Our target, ribonuclease H, had this sequence: MSKKEVIIYTDGACSGNPGAGGWAAIILFQDYRKDIYGREENTTNNKMELTAVINGLKALKFSCNINLYTDSLYIKHGITEWINKWKVNGWKTSNKKSVKNMELWKELDNVASQHEIDWKWVKAHSGNKYNEEADSLARKAIIDA

And we began with this 63-residue helical minibinder: MSPEERKILRAVFPFFNREQRRIFRRAYRRFGGDLELALLLIFIFSDGEEAYKEYRRFLRERR

Structure prediction before any mutation:
């Protein structure tokens, strides 16, 4: 039986805080490649990082085994440290306010649960080819819209 | 191919253009008869949005 082994590289970019933003995902399966990307007005880098991951996962159409590469420390800390606590405490900060980007985090959690994901945390600007290409696509999405 | 897989293919194959049919047949053979992998290639990598919409419709309406 063939395996649904998929590789995804994601990145987000924003020209301000807030400002015009772009997101990108590069989806790789064997020798096939699909690039997806988009633009949002009046957003933030962290929202674009979340959006890139969400849209990359949603593009798959089937449950897959995924190696997902991102250089976002925000995504890393959310996935490895924060999200399990948020799910238990009703998505609240210590000040009893809703966590930032709660709806995007909820959506990420929902789509991620449909797959088997091995998260690959990469350093920004470390020379990883696809990570750099995802960054370029996200930034280009801001300009070309 | 299972009876369920045959129903799926029958529902979506009419929505493949000529190129997509060629890609699908080659992929299905290459992947050892794995329907989902062959469909994945069409839906994600080969402009298969129309066929994917029909696939979703079929899944919603099956008994």
């Amino acid at each position: 039986m063939s395996k649904k082994e998929v590789i995804i590289y994601t990145d987000g970019a924003c020209s301000g805080n807030p400002g015009a933003g772009g997101w990108a995902a590069i989806i790789l399966f064997q020798d096939y490649r699909k690039d997806i990307y988009g633009r949002e007005e009046n957003t933030t880098n962290n929202k674009m990082e979340l959006t890139a991951v969400i849209n990359g996962l949603k593009a798959l159409k089937f449950s897959c085994n995924i190696n997902l590469y991102t250089d976002s420390l925000y995504i890393k800390h959310g996935i490895t440290e924060w999200i399990n606590k948020w799910k238990v405490n009703g998505w609240k900060t210590s000040n009893k306010k809703s966590v930032k980007n709660m709806e995007l985090w909820k959506e990420l959690d929902n789509v991620a649960s449909q797959h088997e994901i091995d998260w690959k945390w990469v350093k920004a600007h470390s020379g990883n080819k696809y990570n750099e290409e995802a960054d370029s696509l996200a930034r280009k999405a801001i300009i070309d819209a | 191919m299972s009876p369920e897989e045959r129903k799926i293919l029958r529902a979506v194959f009419p929505f493949f253009n000529r190129e997509q049919r060629r890609i699908f047949r080659r992929a299905y053979r290459r992947f050892g008869g794995d329907l989902e992998l062959a469909l994945l290639l069409i839906f994600i990598f080969s402009d298969g949005e129309e066929a994917y919409k029909e696939y979703r419709r079929f899944l919603r309406e099956r008994r």

Let's look at where they met. The target's strands offered I27, F29 and Y32, with F62 on a nearby loop, and around these hydrophobic side chains lay charged ones such as K4, D31, K34 and K61. The binder set helix 3 across this surface, while helix 2 reached target Q30 and D31, and helix 4 covered target K61 and F62.

Every structure and binding effect here was predicted, not measured, and could be mistaken. A script made each variant from the best design so far, which I'll call the parent sequence.

We start with F31A+Y52F. Binder F31, in helix 2, rested on target F29 and Q30, and binder Y52, in helix 4, on target K61. Introduced into the binder, the pair compromised predicted affinity. No reliable pose emerged, so I can't say whether the missing ring or the missing hydroxyl mattered more.

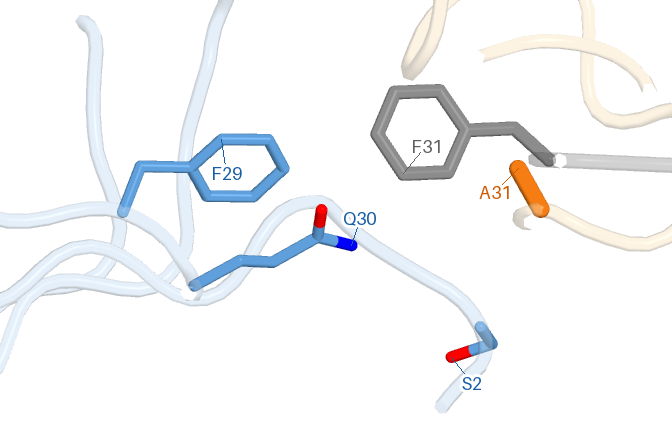
Here is F31A beside target F29 and Q30, with the old side chain gray, the new one orange and the target's residues blue. Dashes in these pictures mark polar contacts in a single prediction; the text counts only contacts that most of the models share.

Y52Q+Y55M replaced the helix 4 tyrosines that lay against target K61 and F62. The predicted consequence was greatly weakened binding. The binder could not be placed with confidence, perhaps because flexible side chains covered that loop less well than flat rings.

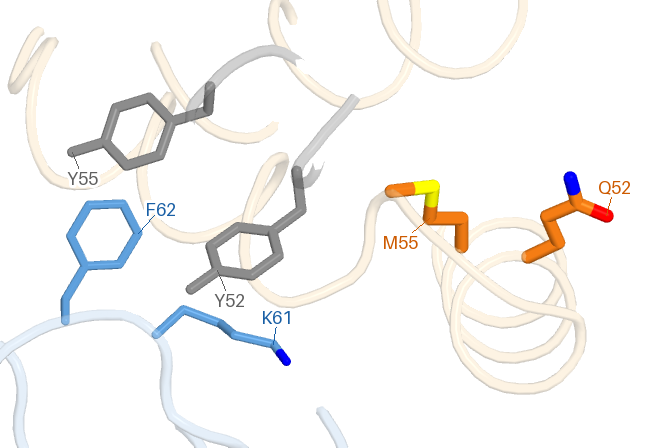
Y52Q+Y55M is laid onto the parent's pose, beside target K61 and F62.

In L37A+Y55F, the helix 3 leucine had touched target K3, K4 and F29, and the tyrosine target F62. The change did not appreciably alter predicted affinity, and the parent sequence stayed. Binder A37 only grazed the target, while F55 still met target F62. Apparently neither the leucine's bulk nor that hydroxyl was essential.

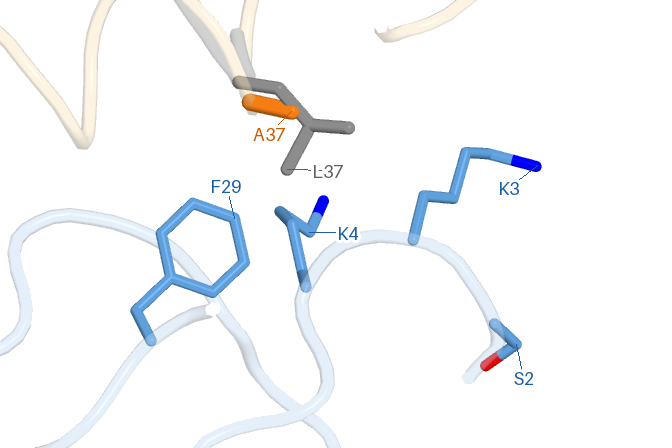
L37A is shown with target K3, K4 and F29.

E36L+I44F altered helix 3, where E36 formed a salt bridge with target K4 and touched target F62, and I44 leaned on target L60. When binding was computed, the pair hurt it. The pose was uncertain; losing the charge pair or crowding in a ring could each have been responsible.

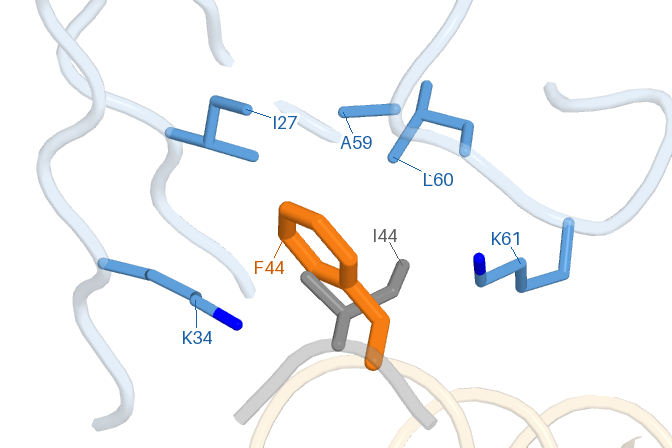
I44F is shown with target I27, K34, L60 and K61.

Now take F31H+F45A. Binder F31 contacted target F29 and Q30, while F45, in helix 3, sat among target I27, F29, Y32, R33 and K34. Against the target, this variant was predicted to perform far worse than the parent sequence. It had no dependable pose. A methyl group probably left the space around position 45 unfilled, though the more polar histidine may also have contributed.

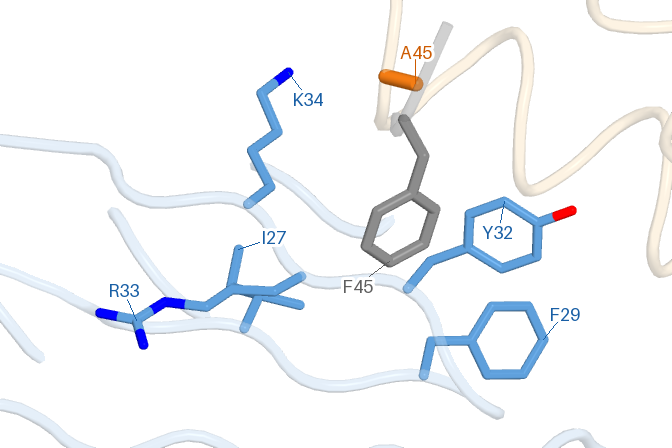
F45A is shown among target I27, F29, Y32, R33 and K34.

Next came R30K+L37Q. Binder R30, in helix 2, hydrogen-bonded to target Q30 and Y32 and paired with target D31; binder L37 lay on target K3, K4 and F29. According to the prediction, the variant bound about as well as the parent sequence, which was retained. Binder Q37 kept the leucine's contacts, and K30 merely brushed target D31. Perhaps the arginine's polar bonds added little because water competed for them.

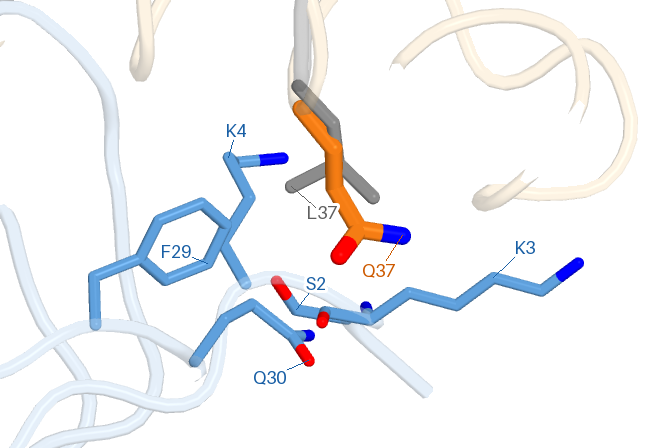
L37Q is shown beside target K3, K4 and F29.

R30K+L40F combined that same arginine substitution with one in helix 3, where L40 touched target K4, F29 and F62. Introduced together, they gave a greatly improved predicted affinity, and this became the parent sequence. Binder F40 kept those neighbours and also reached target V6 and C64. Binder K30 hydrogen-bonded to target Q30, and binder L39 let go of target F62. The ring plausibly filled a hydrophobic hollow more completely, although neither substitution was tested alone.

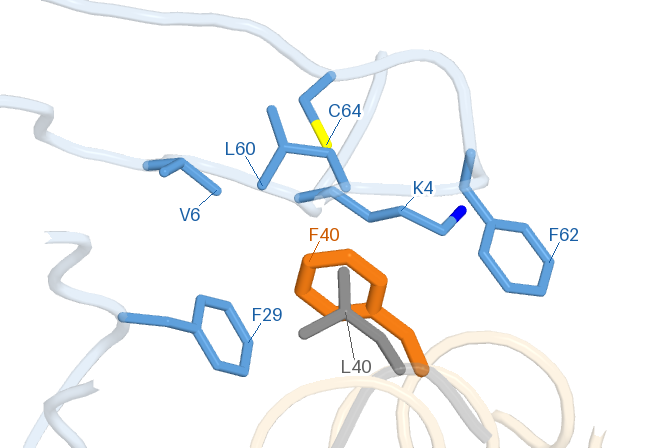
L40F is shown among target K4, V6, F29, F62 and C64.

On that background came F31S+Y52F, at binder positions that touched target F29 and Q30, and target K61, respectively. The computed consequence was much weaker binding. Binder F52 still lay on target K61, but S31 made no lasting contact. Elsewhere, binder K30, L37 and F40 lost their hold on target Q30, K3 and V6, respectively, which suggests that the pair loosened the wider interface.

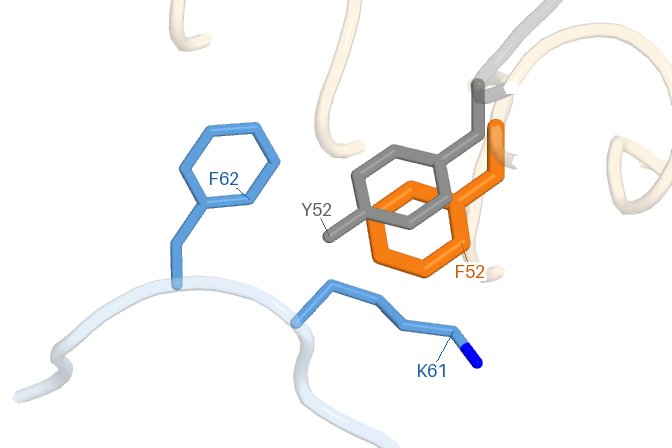
Y52F is shown beside target K61 and F62.

F43L+Y52Q changed a helix 3 ring resting on target F62 and the tyrosine on target K61. Within the binder, this sharply decreased predicted affinity. Binder L43 scarcely reached the loop, though Q52 hydrogen-bonded to the backbone of target K61 and touched target F62. Other contacts shifted: binder I44 gained a backbone hydrogen bond, while F40 lost target V6. The new bonds apparently couldn't compensate for lost aromatic packing.

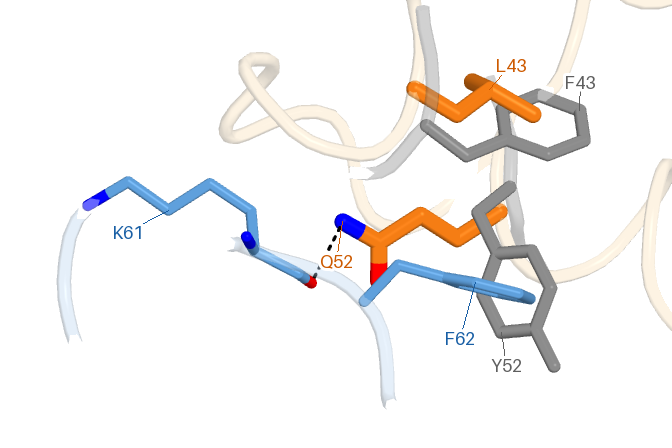
F43L+Y52Q is shown near target K61 and F62, with the old binder laid onto the new pose.

What about L37E+F40N? Binder L37 contacted target K3, K4 and F29, and F40 occupied the hollow lined by target V6, F29, F62 and C64. Binding was modelled, and the pair hurt it badly. No trustworthy pose remained. Burying polar groups against hydrophobic surface is costly, which is a likely explanation.

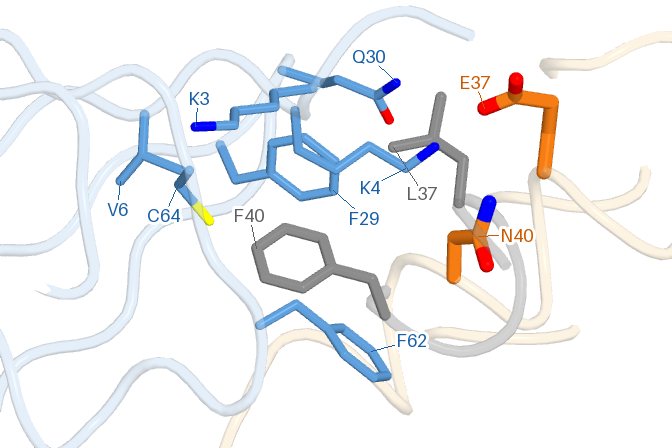
L37E+F40N is shown with target K3, K4, V6, F29, F62 and C64.

F40L+F45W returned leucine to that hollow and enlarged the ring that sat by target I27, F29 and Y32. In the prediction, it performed far worse than the parent sequence. Its placement was unresolved. Leucine presumably gave up the reach to target V6 and C64, and tryptophan may have been too bulky.

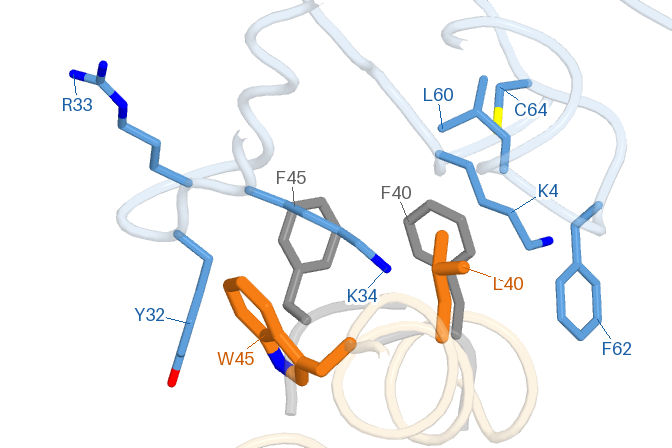
F40L+F45W is laid onto the parent's pose, near target K4, Y32, K34, F62 and C64.

In K30Q+F45Y, the lysine had hydrogen-bonded to target Q30, and the phenylalanine had nestled against the target's strands. According to the prediction, this variant bound far more weakly than the parent sequence. Binder Y45 kept most of the packing and hydrogen-bonded to the backbone of target I27. The new glutamine only skimmed target Y32, and binder I44 lost target K61. Stripping water from the hydroxyl may have been costly, but the contacts don't readily explain so large a drop.

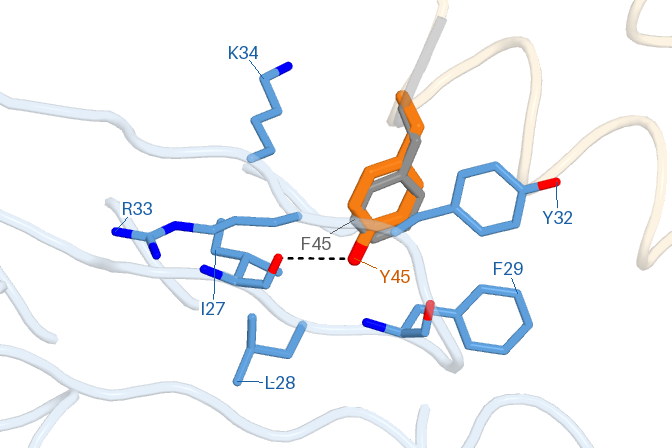
F45Y is shown among target I27, F29, Y32, R33 and K34.

E36Y+Y55R replaced the glutamate paired with target K4 and the helix 4 tyrosine, both of which touched target F62. Introduced into the binder, these severely compromised predicted affinity. With no settled pose, I can only suggest that removing an acid and adding a base suited this lysine-rich surface poorly.

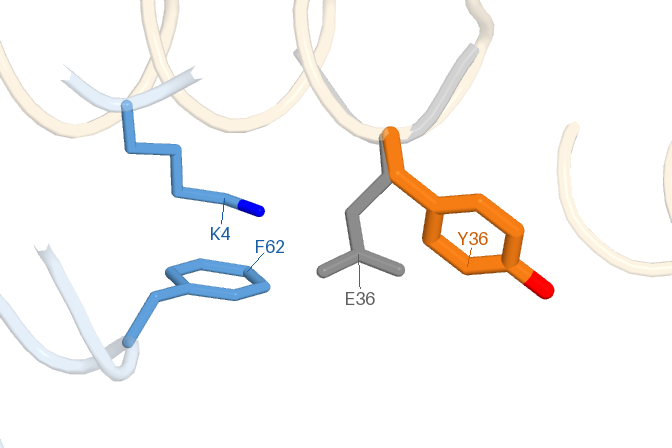
E36Y is laid onto the parent's pose, beside target K4 and F62.

Then came I23L+L41V. Binder I23, in helix 2, grazed target Y32, while L41, in helix 3, lay on target F29 and Y32. The predicted consequence was strengthened binding, and both substitutions entered the parent sequence. The new residues kept the same contacts. Binder F31 gained target Y32, while K30 lost its bond to target Q30 and L37 left target F29. The helices may have settled more snugly, though the contacts give no clear reason.

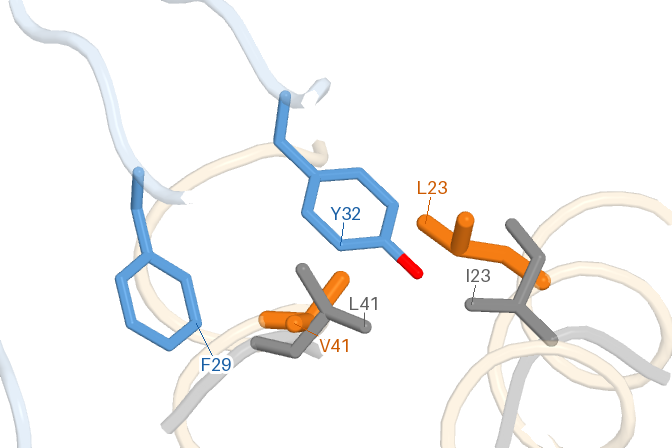
I23L+L41V is shown beside target F29 and Y32.

F40Y+Y52F added a hydroxyl to the ring by target V6 and C64, and took one from Y52, which by now both touched target K61 and hydrogen-bonded to its backbone. The change decreased predicted affinity. Binder Y40 kept the same neighbours, and F52 lay on target K61 and F62 without the hydrogen bond. Either burying one hydroxyl or losing the other could account for it.

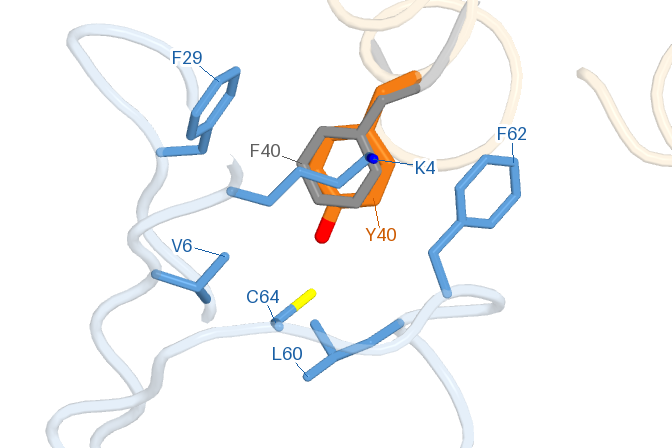
F40Y is shown among target K4, V6, F29, F62 and C64.

D34L+F43Q involved a binder loop aspartate with no stable target contact and the ring resting on target F62. When binding was computed, this pair hurt it greatly. No convincing pose was found. Glutamine may have been a poor partner for target F62, or the aspartate may have supported the binder's own loop.

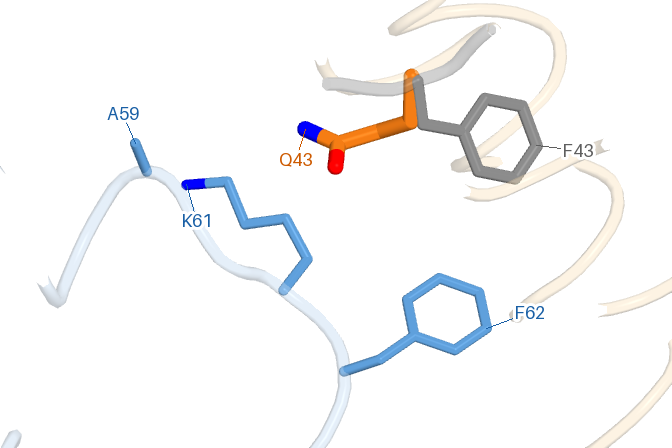
F43Q is shown beside target A59, K61 and F62.

In L23V+V41K, the leucine had brushed target Y32, and the valine had rested on target F29 and Y32. Against the target, the variant was predicted to perform far worse than the parent sequence. Binder V23 made no persistent contact, and K41 kept only target Y32, to which binder K30 now hydrogen-bonded. A charge beside those rings was plausibly unwelcome, though the two substitutions weren't separated.

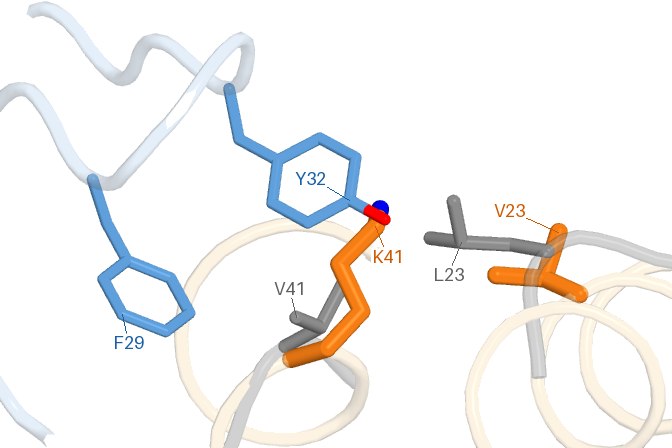
L23V+V41K is shown beside target F29 and Y32.

So the best design carried I23L+R30K+L40F+L41V, and was predicted, with a confidently modelled interface, to bind far better than the start: MSPEERKILRAVFPFFNREQRRLFRRAYRKFGGDLELALFVIFIFSDGEEAYKEYRRFLRERR

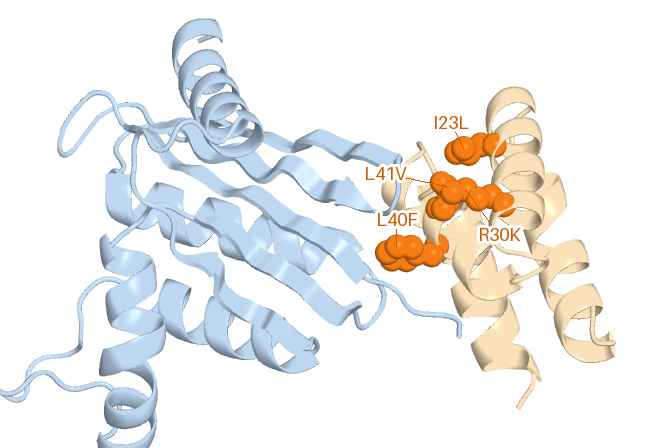
The whole final complex shows the target in pale blue and the binder in pale orange, with side chains changed from the start as orange spheres.

What did this target want? The predictions favored a hydrophobic core on helix 3: phenylalanine at 40 reaching target V6 and C64, phenylalanine at 45 on the strands, and aliphatic residues at 41 and 44. Around it they favored rings, with binder F31 on target F29 and Y32, F43 and an aromatic 55 on target F62, and Y52 bonded to the backbone of target K61. At the rim, binder K30, E36 and E49 paired with target D31, K4 and K61, respectively. Position 37 looked tolerant, accepting alanine or glutamine in the starting design.

The predictions went against variants that put polar or charged groups at 40 or 41, removed the rings at 31, 43 or 52, replaced F45, or gave up the acid at 36. Because substitutions always came in pairs, take each preference as an inference.